Side-chain swaps in a nanobody designed against a YCII-related protein

The target is a YCII-related domain-containing protein from Cyanophyceae.

Target sequence: MAWFVKLEEGIVTKARFDAVVPEHLAWLAQLERQGHRPVSGYWADRRGCNGDGAGGMLLFWADSWEEADALVRQDPLIRHGCVRWTLHAWTTVFGSPGAH

Starting nanobody, numbered sequentially along its chain: QVQLVESGGGLVQPGGSLRLSCAASGFAFSKYVMSWVRQAPGEGFEWVSSISEDGTTFDGDSAKGRFTTSRDDAKNTLYLQMSNLQPEDTGVYYCATAEIPPDHPLTVSWGQGTQVTVSS

Co-folded model of the target and the binder:
Amino acid sequence: MAWFVKLEEGIVTKARFDAVVPEHLAWLAQLERQGHRPVSGYWADRRGCNGDGAGGMLLFWADSWEEADALVRQDPLIRHGCVRWTLHAWTTVFGSPGAH
Amino acid sequence: QVQLVESGGGLVQPGGSLRLSCAASGFAFSKYVMSWVRQAPGEGFEWVSSISEDGTTFDGDSAKGRFTTSRDDAKNTLYLQMSNLQPEDTGVYYCATAEIPPDHPLTVSWGQGTQVTVSS
Repeated sequence: MAWFVKLEEGIVTKARFDAVVPEHLAWLAQLERQGHRPVSGYWADRRGCNGDGAGGMLLFWADSWEEADALVRQDPLIRHGCVRWTLHAWTTVFGSPGAH
Repeated sequence: QVQLVESGGGLVQPGGSLRLSCAASGFAFSKYVMSWVRQAPGEGFEWVSSISEDGTTFDGDSAKGRFTTSRDDAKNTLYLQMSNLQPEDTGVYYCATAEIPPDHPLTVSWGQGTQVTVSS
């Protein structure tokens, strides 16, 4: 079991990205119910790799790399081609996500 | 207070048609991307279609060729015209809006949903 981080950059127009956001938030709520403890946000400066889309980060708990990879591939932003993304196993050096 | 109220659902036979409406209030409706999202029994949420502030539509795979999304900004109303309905289209249909403004917090609102049942 570990923390995982998905980094993402929007690669579609703002309107196209925003259209998928309701389904994306419903998916995050499902992750929470399943015990994956998601912490999600978007960059406050709204920078994406290619300009127009939102970029952000999802931190979550999973049993293995294989589970984490399978979970993020169900993200509507990924399924609908709205983002470019990377996934990382994350080792805490200081603090704890959602523990404060 | 933001309100989204769906209506127009019901029981139809396969191949039938329905028109759903979503009455919006409490925000600048004309400035927002509006979406239809559905949930079938025992399933997760599925994006159906959306329409941007300028009238451009985006359709999910389930909507292509069968459903048409439109908006009437003078009436603050979102529409979904559904045709050739099949049993797989059964579910609760929600009106939703979410926008990430450049200088404001995320705006997210959902309606209560309207039931669509397609059965012979």

Nothing here was measured in a lab: every structure and every outcome is a computed prediction.

The first mutant, Ser35→Trp/Ser50→Ile/Glu99→His, comes out far behind the starting design in the prediction. In that design, Ser35 in CDR1 hydrogen-bonds to the backbone of target Ala19, Ser50 in CDR2 rests against the same alanine, and Glu99 in CDR3 grazes target Lys14 and Asp18. The mutant cannot be placed reliably on the target, perhaps because two bulky side chains now crowd the helix around Ala19.

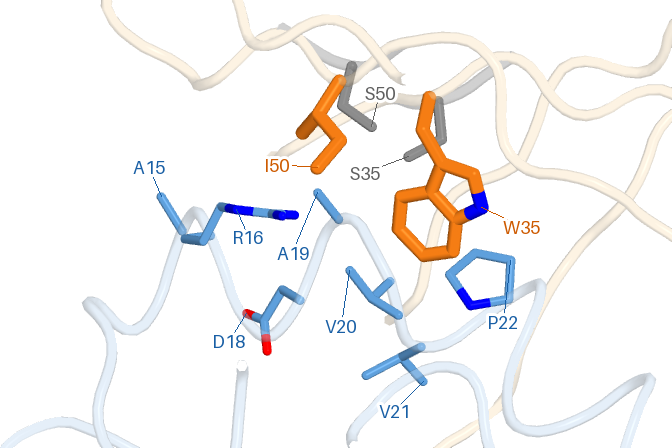
Ser35→Trp and Ser50→Ile laid onto the earlier pose near target Ala19 and Pro22, with old side chains gray, new ones orange and target residues blue. Each close-up shows one of several predicted models, with close polar atoms joined by dashes; the text counts only contacts that most of the models share.

With Val33→Ile/Ser50→Tyr, predicted binding is much weaker. Val33 in CDR1 lies against target Ala15 and Ala19, and the mutant has no dependable pose. Alanines let a partner approach a helix closely, which may leave little room for a tyrosine ring.

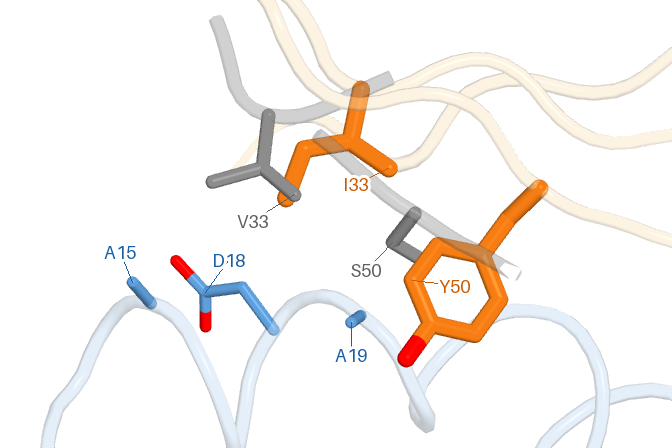
Val33→Ile and Ser50→Tyr beside target Ala15, Asp18 and Ala19.

Ser50→Lys/Ala96→Met scores below the starting design. Ala96, at the base of CDR3, sits against target Pro22. Both swaps put a long side chain where a short one already reaches the target, so crowding is plausible, though the pose is too uncertain to show it.

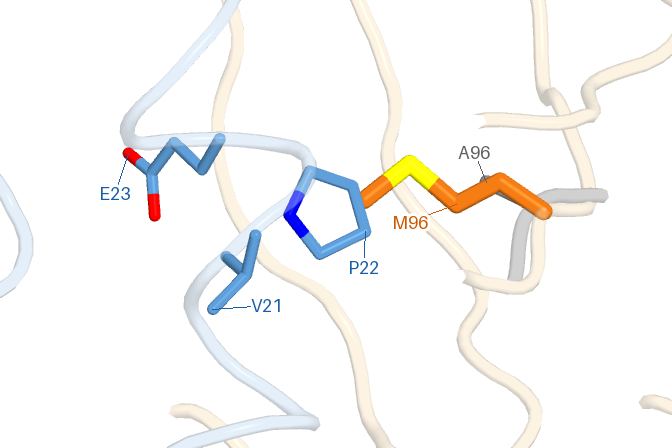
Ala96→Met laid onto the earlier pose near target Val21, Pro22 and Glu23.

For Phe58→Gln/Ile100→Leu/Val108→Met, the predicted effect is strongly negative. Phe58 in CDR2 covers target Ala15 and Arg16. In CDR3, Val108 meets target Leu25, while Ile100 nestles against target Phe17, Val21 and Tyr42 and makes backbone hydrogen bonds to Lys14 and Arg46. Three nonpolar contact points change at once and no reliable complex emerges, so no single swap can be blamed.

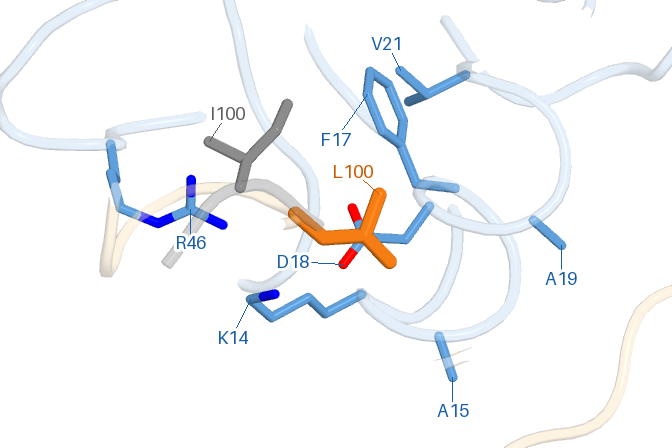
Ile100→Leu laid onto the earlier pose among target Lys14, Phe17, Val21 and Arg46.

Ser35→Asp/Ser50→Phe also falls far behind in the prediction, with its placement unresolved. Aspartate is fairly small, but burying its charge beside the backbone of target Ala19 would be costly, and it cannot donate a hydrogen bond as serine can. Phenylalanine again adds bulk at position 50.

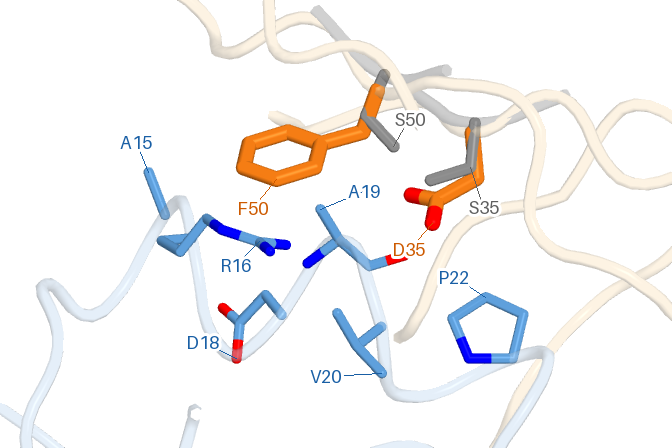
Ser35→Asp and Ser50→Phe laid onto the earlier pose around target Ala19 and Val20.

Thr57→Ile/Glu99→Asp comes out ahead in the prediction and becomes the parent sequence. Where Glu99 only brushed the target, the shorter Asp99 forms a salt bridge with target Lys14, despite lying near the like charge of target Asp18. Framework Trp47 also gains contact with target Ala19. Position 57 in CDR2 has no lasting contact with either side chain, so the salt bridge is the likelier explanation, though it is not tested alone.

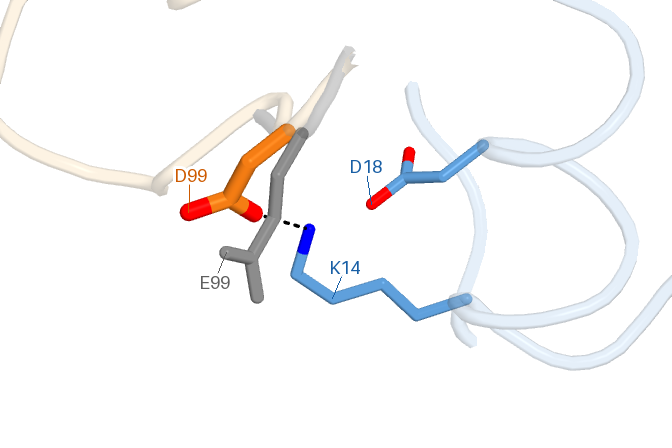
Glu99→Asp beside target Lys14 and Asp18.

Ser35→Tyr/Pro102→Leu/Leu106→Tyr scores far below this parent sequence. There, CDR3's Pro102 leans on target Arg46, and Leu106 lightly touches target Leu25 and Tyr42. The mutant has no trustworthy pose. A ring in place of the hydrogen-bonding Ser35 could account for that, as could losing a proline that stiffens the loop.

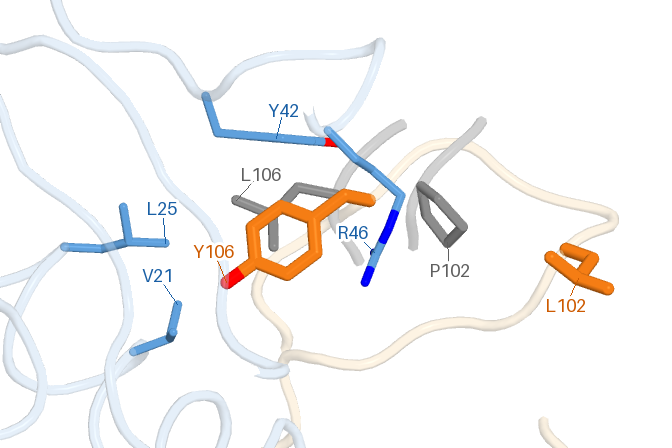
Pro102→Leu and Leu106→Tyr laid onto the earlier pose near target Leu25, Tyr42 and Arg46.

Predicted binding is stronger with Asp103→Gly/Thr107→Phe, and both CDR3 swaps are carried forward. Asp103 had no steady partner, whereas Gly103 makes a backbone-to-backbone hydrogen bond with target Ala44. Glycine allows backbone angles that other residues resist, which may let the loop turn toward the target. Position 107 has no persistent target contact before or after, so its share is unknown. The nanobody's Trp47 loses its touch on target Ala19.

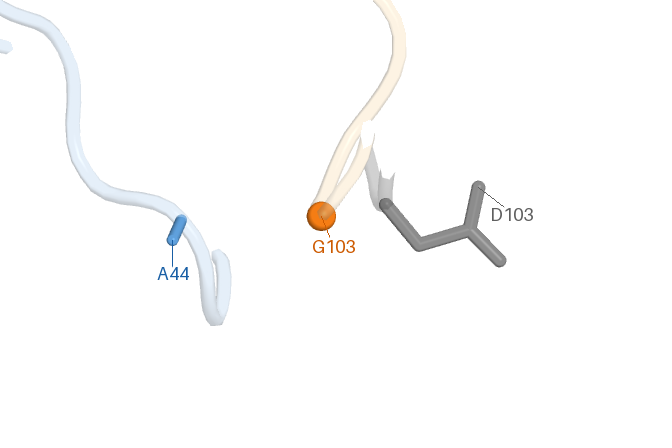
Asp103→Gly next to target Ala44.

Ser50→Tyr/Ala96→Tyr/Leu106→Ala has a large negative effect in the prediction and yields no credible pose. Two rings replace small residues facing target Ala19 and Pro22. Meanwhile Leu106, which in the parent sequence lies on target Leu25 and bonds to Tyr42 through its backbone, loses most of its side chain. The mutant may be overfilled in one place and hollow in another.

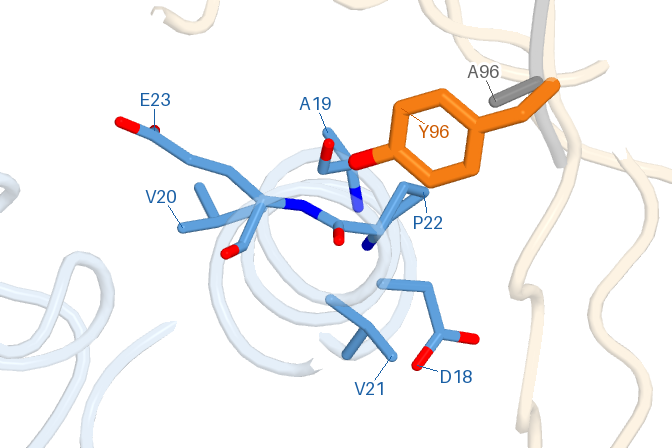
Ala96→Tyr laid onto the earlier pose near target Ala19, Val21 and Pro22.

Ala96→Val/Gly103→Val lands behind the parent sequence in the prediction. Val96 still meets target Pro22, but Val103 loses the bond to target Ala44, as one might expect if that turn needs glycine. The hydrogen bond from the nanobody's Ser35 to target Ala19 disappears too, possibly because the larger residue at 96 nudges the helix away.

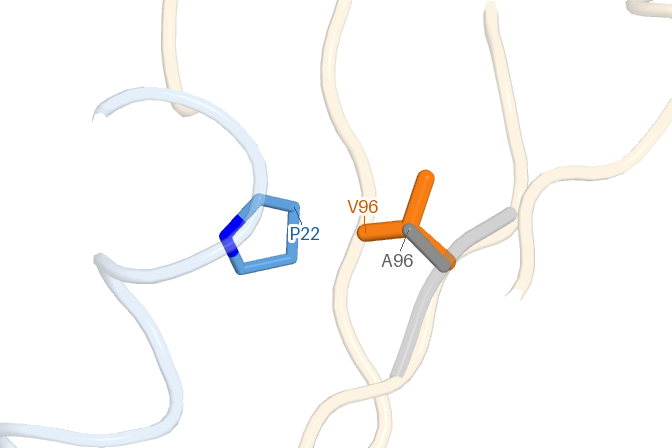
Ala96→Val against target Pro22.

Tyr32→Phe/Ser50→Gly/His104→Lys scores above the parent sequence and takes its place. Gly50 only skims target Ala19, and the nanobody's Trp47 regains contact with that alanine, suggesting that removing the serine lets the tryptophan settle closer. Lys104 in CDR3 keeps the backbone hydrogen bond that histidine made to target Tyr42, and position 32 in CDR1 has no steady contact either way. The three contributions cannot be separated.

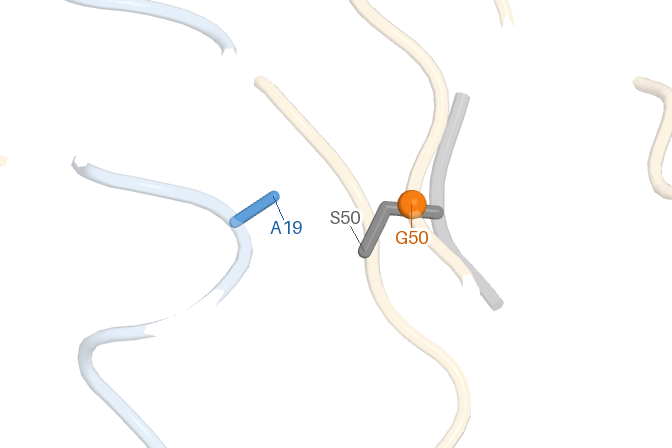
Ser50→Gly beside target Ala19.

With Ser35→Lys/Asp99→Tyr, predicted binding is far weaker and the pose is uncertain. The swaps remove both the serine hydroxyl that bonds to target Ala19 and the charge that pairs with target Lys14. Lysine can donate hydrogen bonds, but it is probably too long and too charged for the space Ser35 occupies.

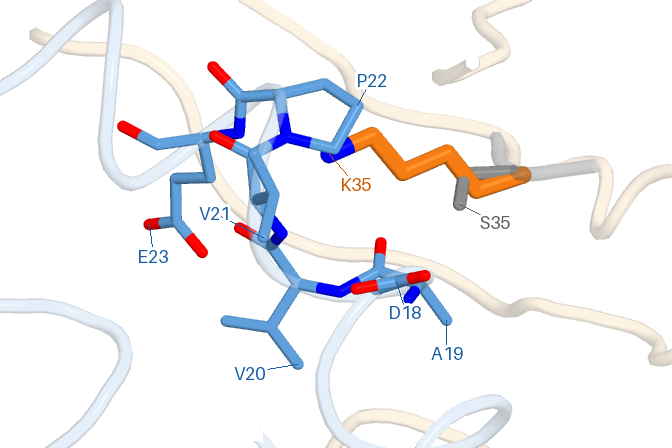
Ser35→Lys laid onto the earlier pose near target Asp18, Ala19 and Pro22.

The predicted effect of Asp99→Gly/Leu106→Gln is negative. Gln106 still reaches target Leu25, but Gly99 gives up the salt bridge to target Lys14. Its neighbors let go as well: Ile100 loses its backbone bond to Lys14 and its contact with target Val21, and Pro102 leaves target Arg46. Trp47 picks up target Arg16, yet the overall pattern suggests that Asp99 helps hold this stretch of CDR3 in place.

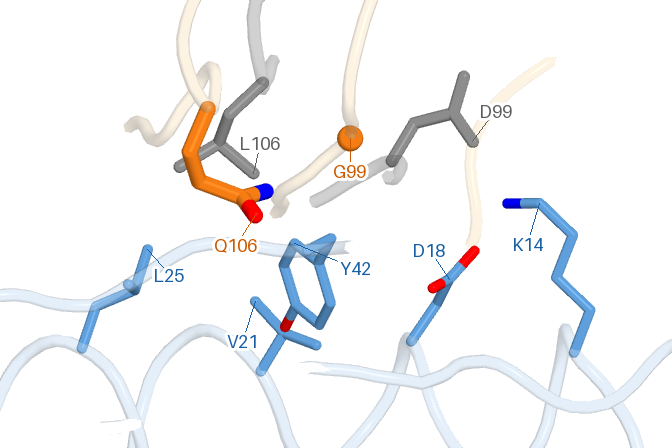
Asp99→Gly and Leu106→Gln with target Lys14, Asp18, Leu25 and Tyr42.

Val33→His/Ala98→Lys trails the parent sequence by a wide margin in the prediction. Val33 now lies against target Asp18 and Ala19, and Ala98 in CDR3 against target Val21 and Pro22. Larger, polar side chains seem ill suited to these close, mostly nonpolar contacts, although the mutant's position is too doubtful to confirm it.

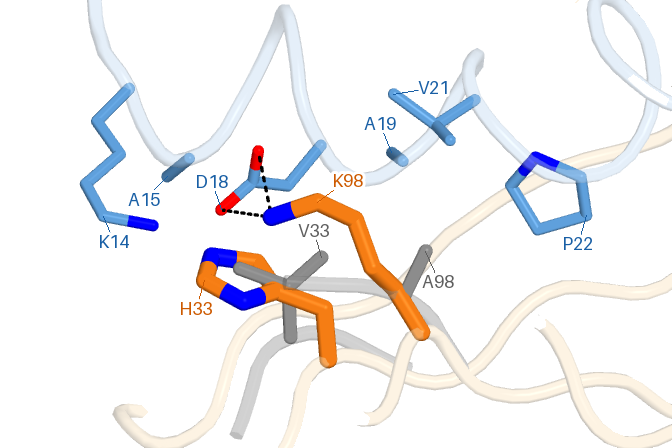
Val33→His and Ala98→Lys near target Asp18, Ala19, Val21 and Pro22.

Val33→Ile/Leu106→Glu scores well below the parent sequence. Ile33 keeps the valine's contacts and adds target Ala15. Glu106, however, leaves target Leu25 and merely brushes Tyr42, and the nanobody's Lys104 loses its backbone bond to that tyrosine. A carboxylate is a poor partner for leucine, making position 106 the more obvious suspect, though Ile33 is not cleared.

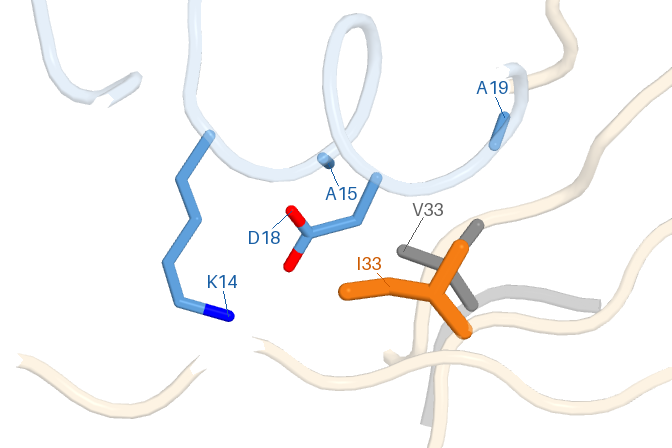
Val33→Ile among target Ala15, Asp18 and Ala19.

For Val33→Phe/Pro101→His, predicted binding is much weaker. Phe33 keeps target Ala19 but trades Asp18 for Ala15. In CDR3, Pro101 made a backbone hydrogen bond to target Tyr42, which His101 only grazes. The proline may preshape the loop for that bond, and the new ring at 33 may also fit poorly.

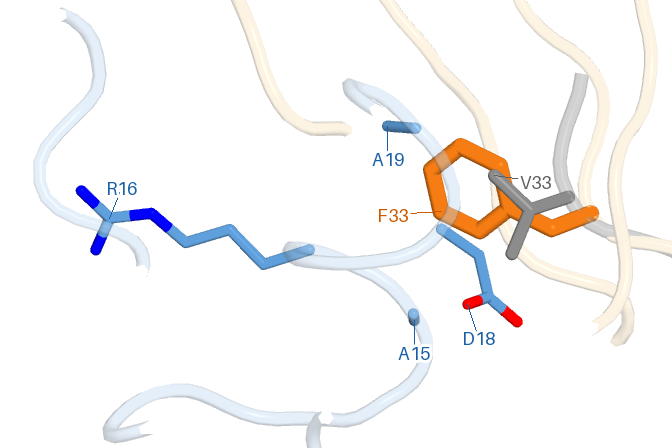
Val33→Phe beside target Ala15, Asp18 and Ala19.

Ser52→Tyr/Pro105→Ile comes out far behind in the prediction, without a reliable pose. Ser52 in CDR2 and Pro105 in CDR3 make only glancing contact with target Ala15 and Tyr42, respectively, so lost contacts hardly explain the drop. A clash from the tyrosine or a change in loop shape might.

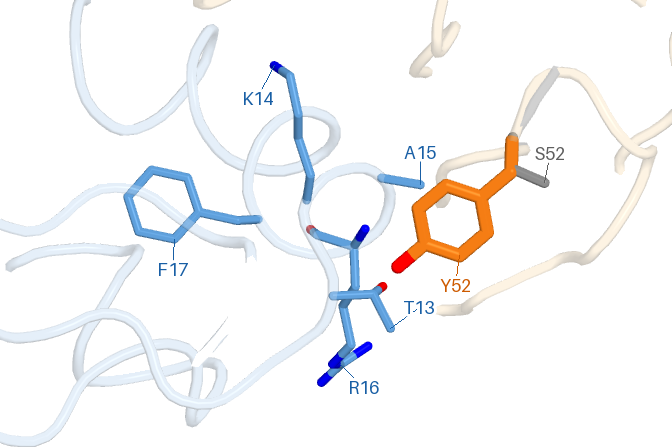
Ser52→Tyr laid onto the earlier pose near target Thr13, Ala15 and Arg16.

Phe58→Leu/Pro105→Phe scores below the parent sequence. Leu58 still touches target Ala15 and Arg16, and Phe105 skims target Tyr42 as the proline did. The contacts give no clear reason, though leucine does lack the flat face that phenylalanine can present to an arginine.

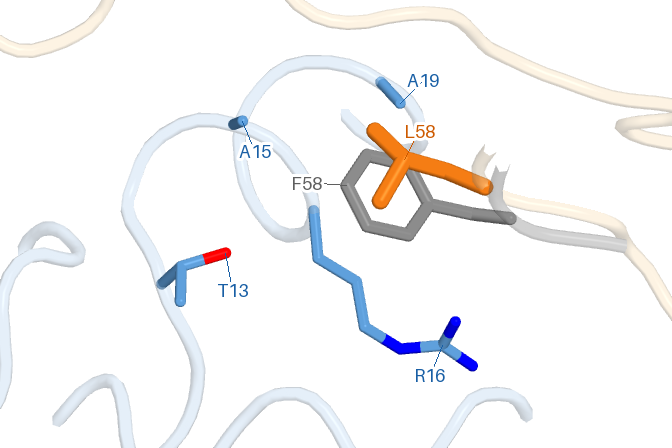
Phe58→Leu against target Ala15 and Arg16.

Gly50→Ser/Phe58→Tyr has a negative predicted effect. The restored Ser50 presses on target Ala19 again, while the nanobody's Trp47 loses its contacts with target Ala19 and Val20 and its hydrogen bond to the Ala19 backbone. Tyr58 keeps target Arg16 but loses Ala15. This fits the idea that glycine makes room for Trp47, although the added hydroxyl at 58 may share the cost.

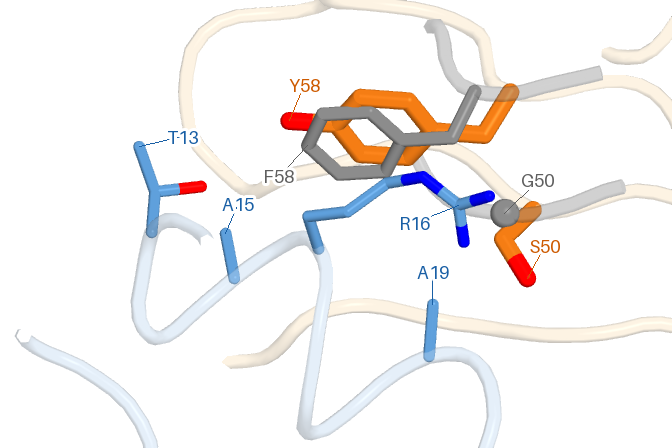
Gly50→Ser and Phe58→Tyr near target Ala15, Arg16 and Ala19.

The best design overall carries Tyr32→Phe/Ser50→Gly/Thr57→Ile/Glu99→Asp/Asp103→Gly/His104→Lys/Thr107→Phe. It comes out far ahead of the start in the prediction, and its interface is modelled with confidence.

Final sequence: QVQLVESGGGLVQPGGSLRLSCAASGFAFSKFVMSWVRQAPGEGFEWVSGISEDGTIFDGDSAKGRFTTSRDDAKNTLYLQMSNLQPEDTGVYYCATADIPPGKPLFVSWGQGTQVTVSS

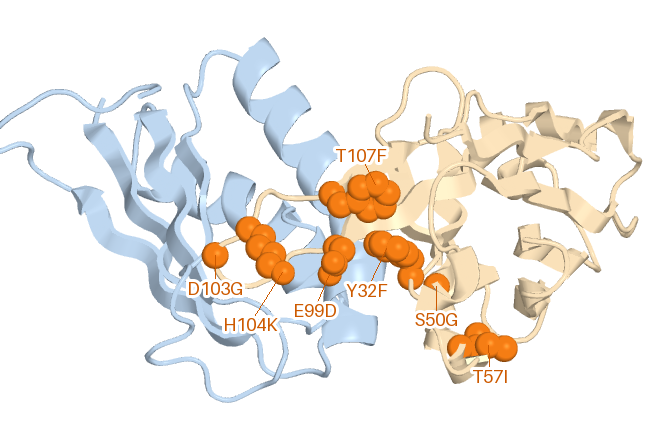
The final complex, with the target pale blue, the nanobody pale orange and the side chains that differ from the start shown as orange spheres.

The predictions favor a binder that fits closely along the target's helical stretch from Lys14 to Ala26. Facing target Ala19 and Pro22, that means small nanobody residues: Val33, a hydrogen-bonding Ser35, Gly50, Ala96 and Ala98. Aromatic residues lie around them, with Phe58 on target Ala15 and Arg16, framework Trp47 on Ala19, Val20, Glu23 and His80, and framework Phe45 and Trp110 toward Ala26.

In CDR3, they favor a short acidic side chain at 99 for target Lys14, and nonpolar ones at 100 for target Val21 and Tyr42 and at 106 and 108 for target Leu25. The loop also binds through its backbone, with Pro101 and Lys104 reaching target Tyr42 and Gly103 reaching target Ala44, so its glycine and prolines appear worth keeping.

The swaps to avoid are those that add bulk or charge opposite target Ala19 and Pro22, put a polar residue against Leu25, remove the partner for Lys14 or disturb the CDR3 turn. Because every mutant combines several swaps, these preferences are inferred from recurring patterns in the predictions.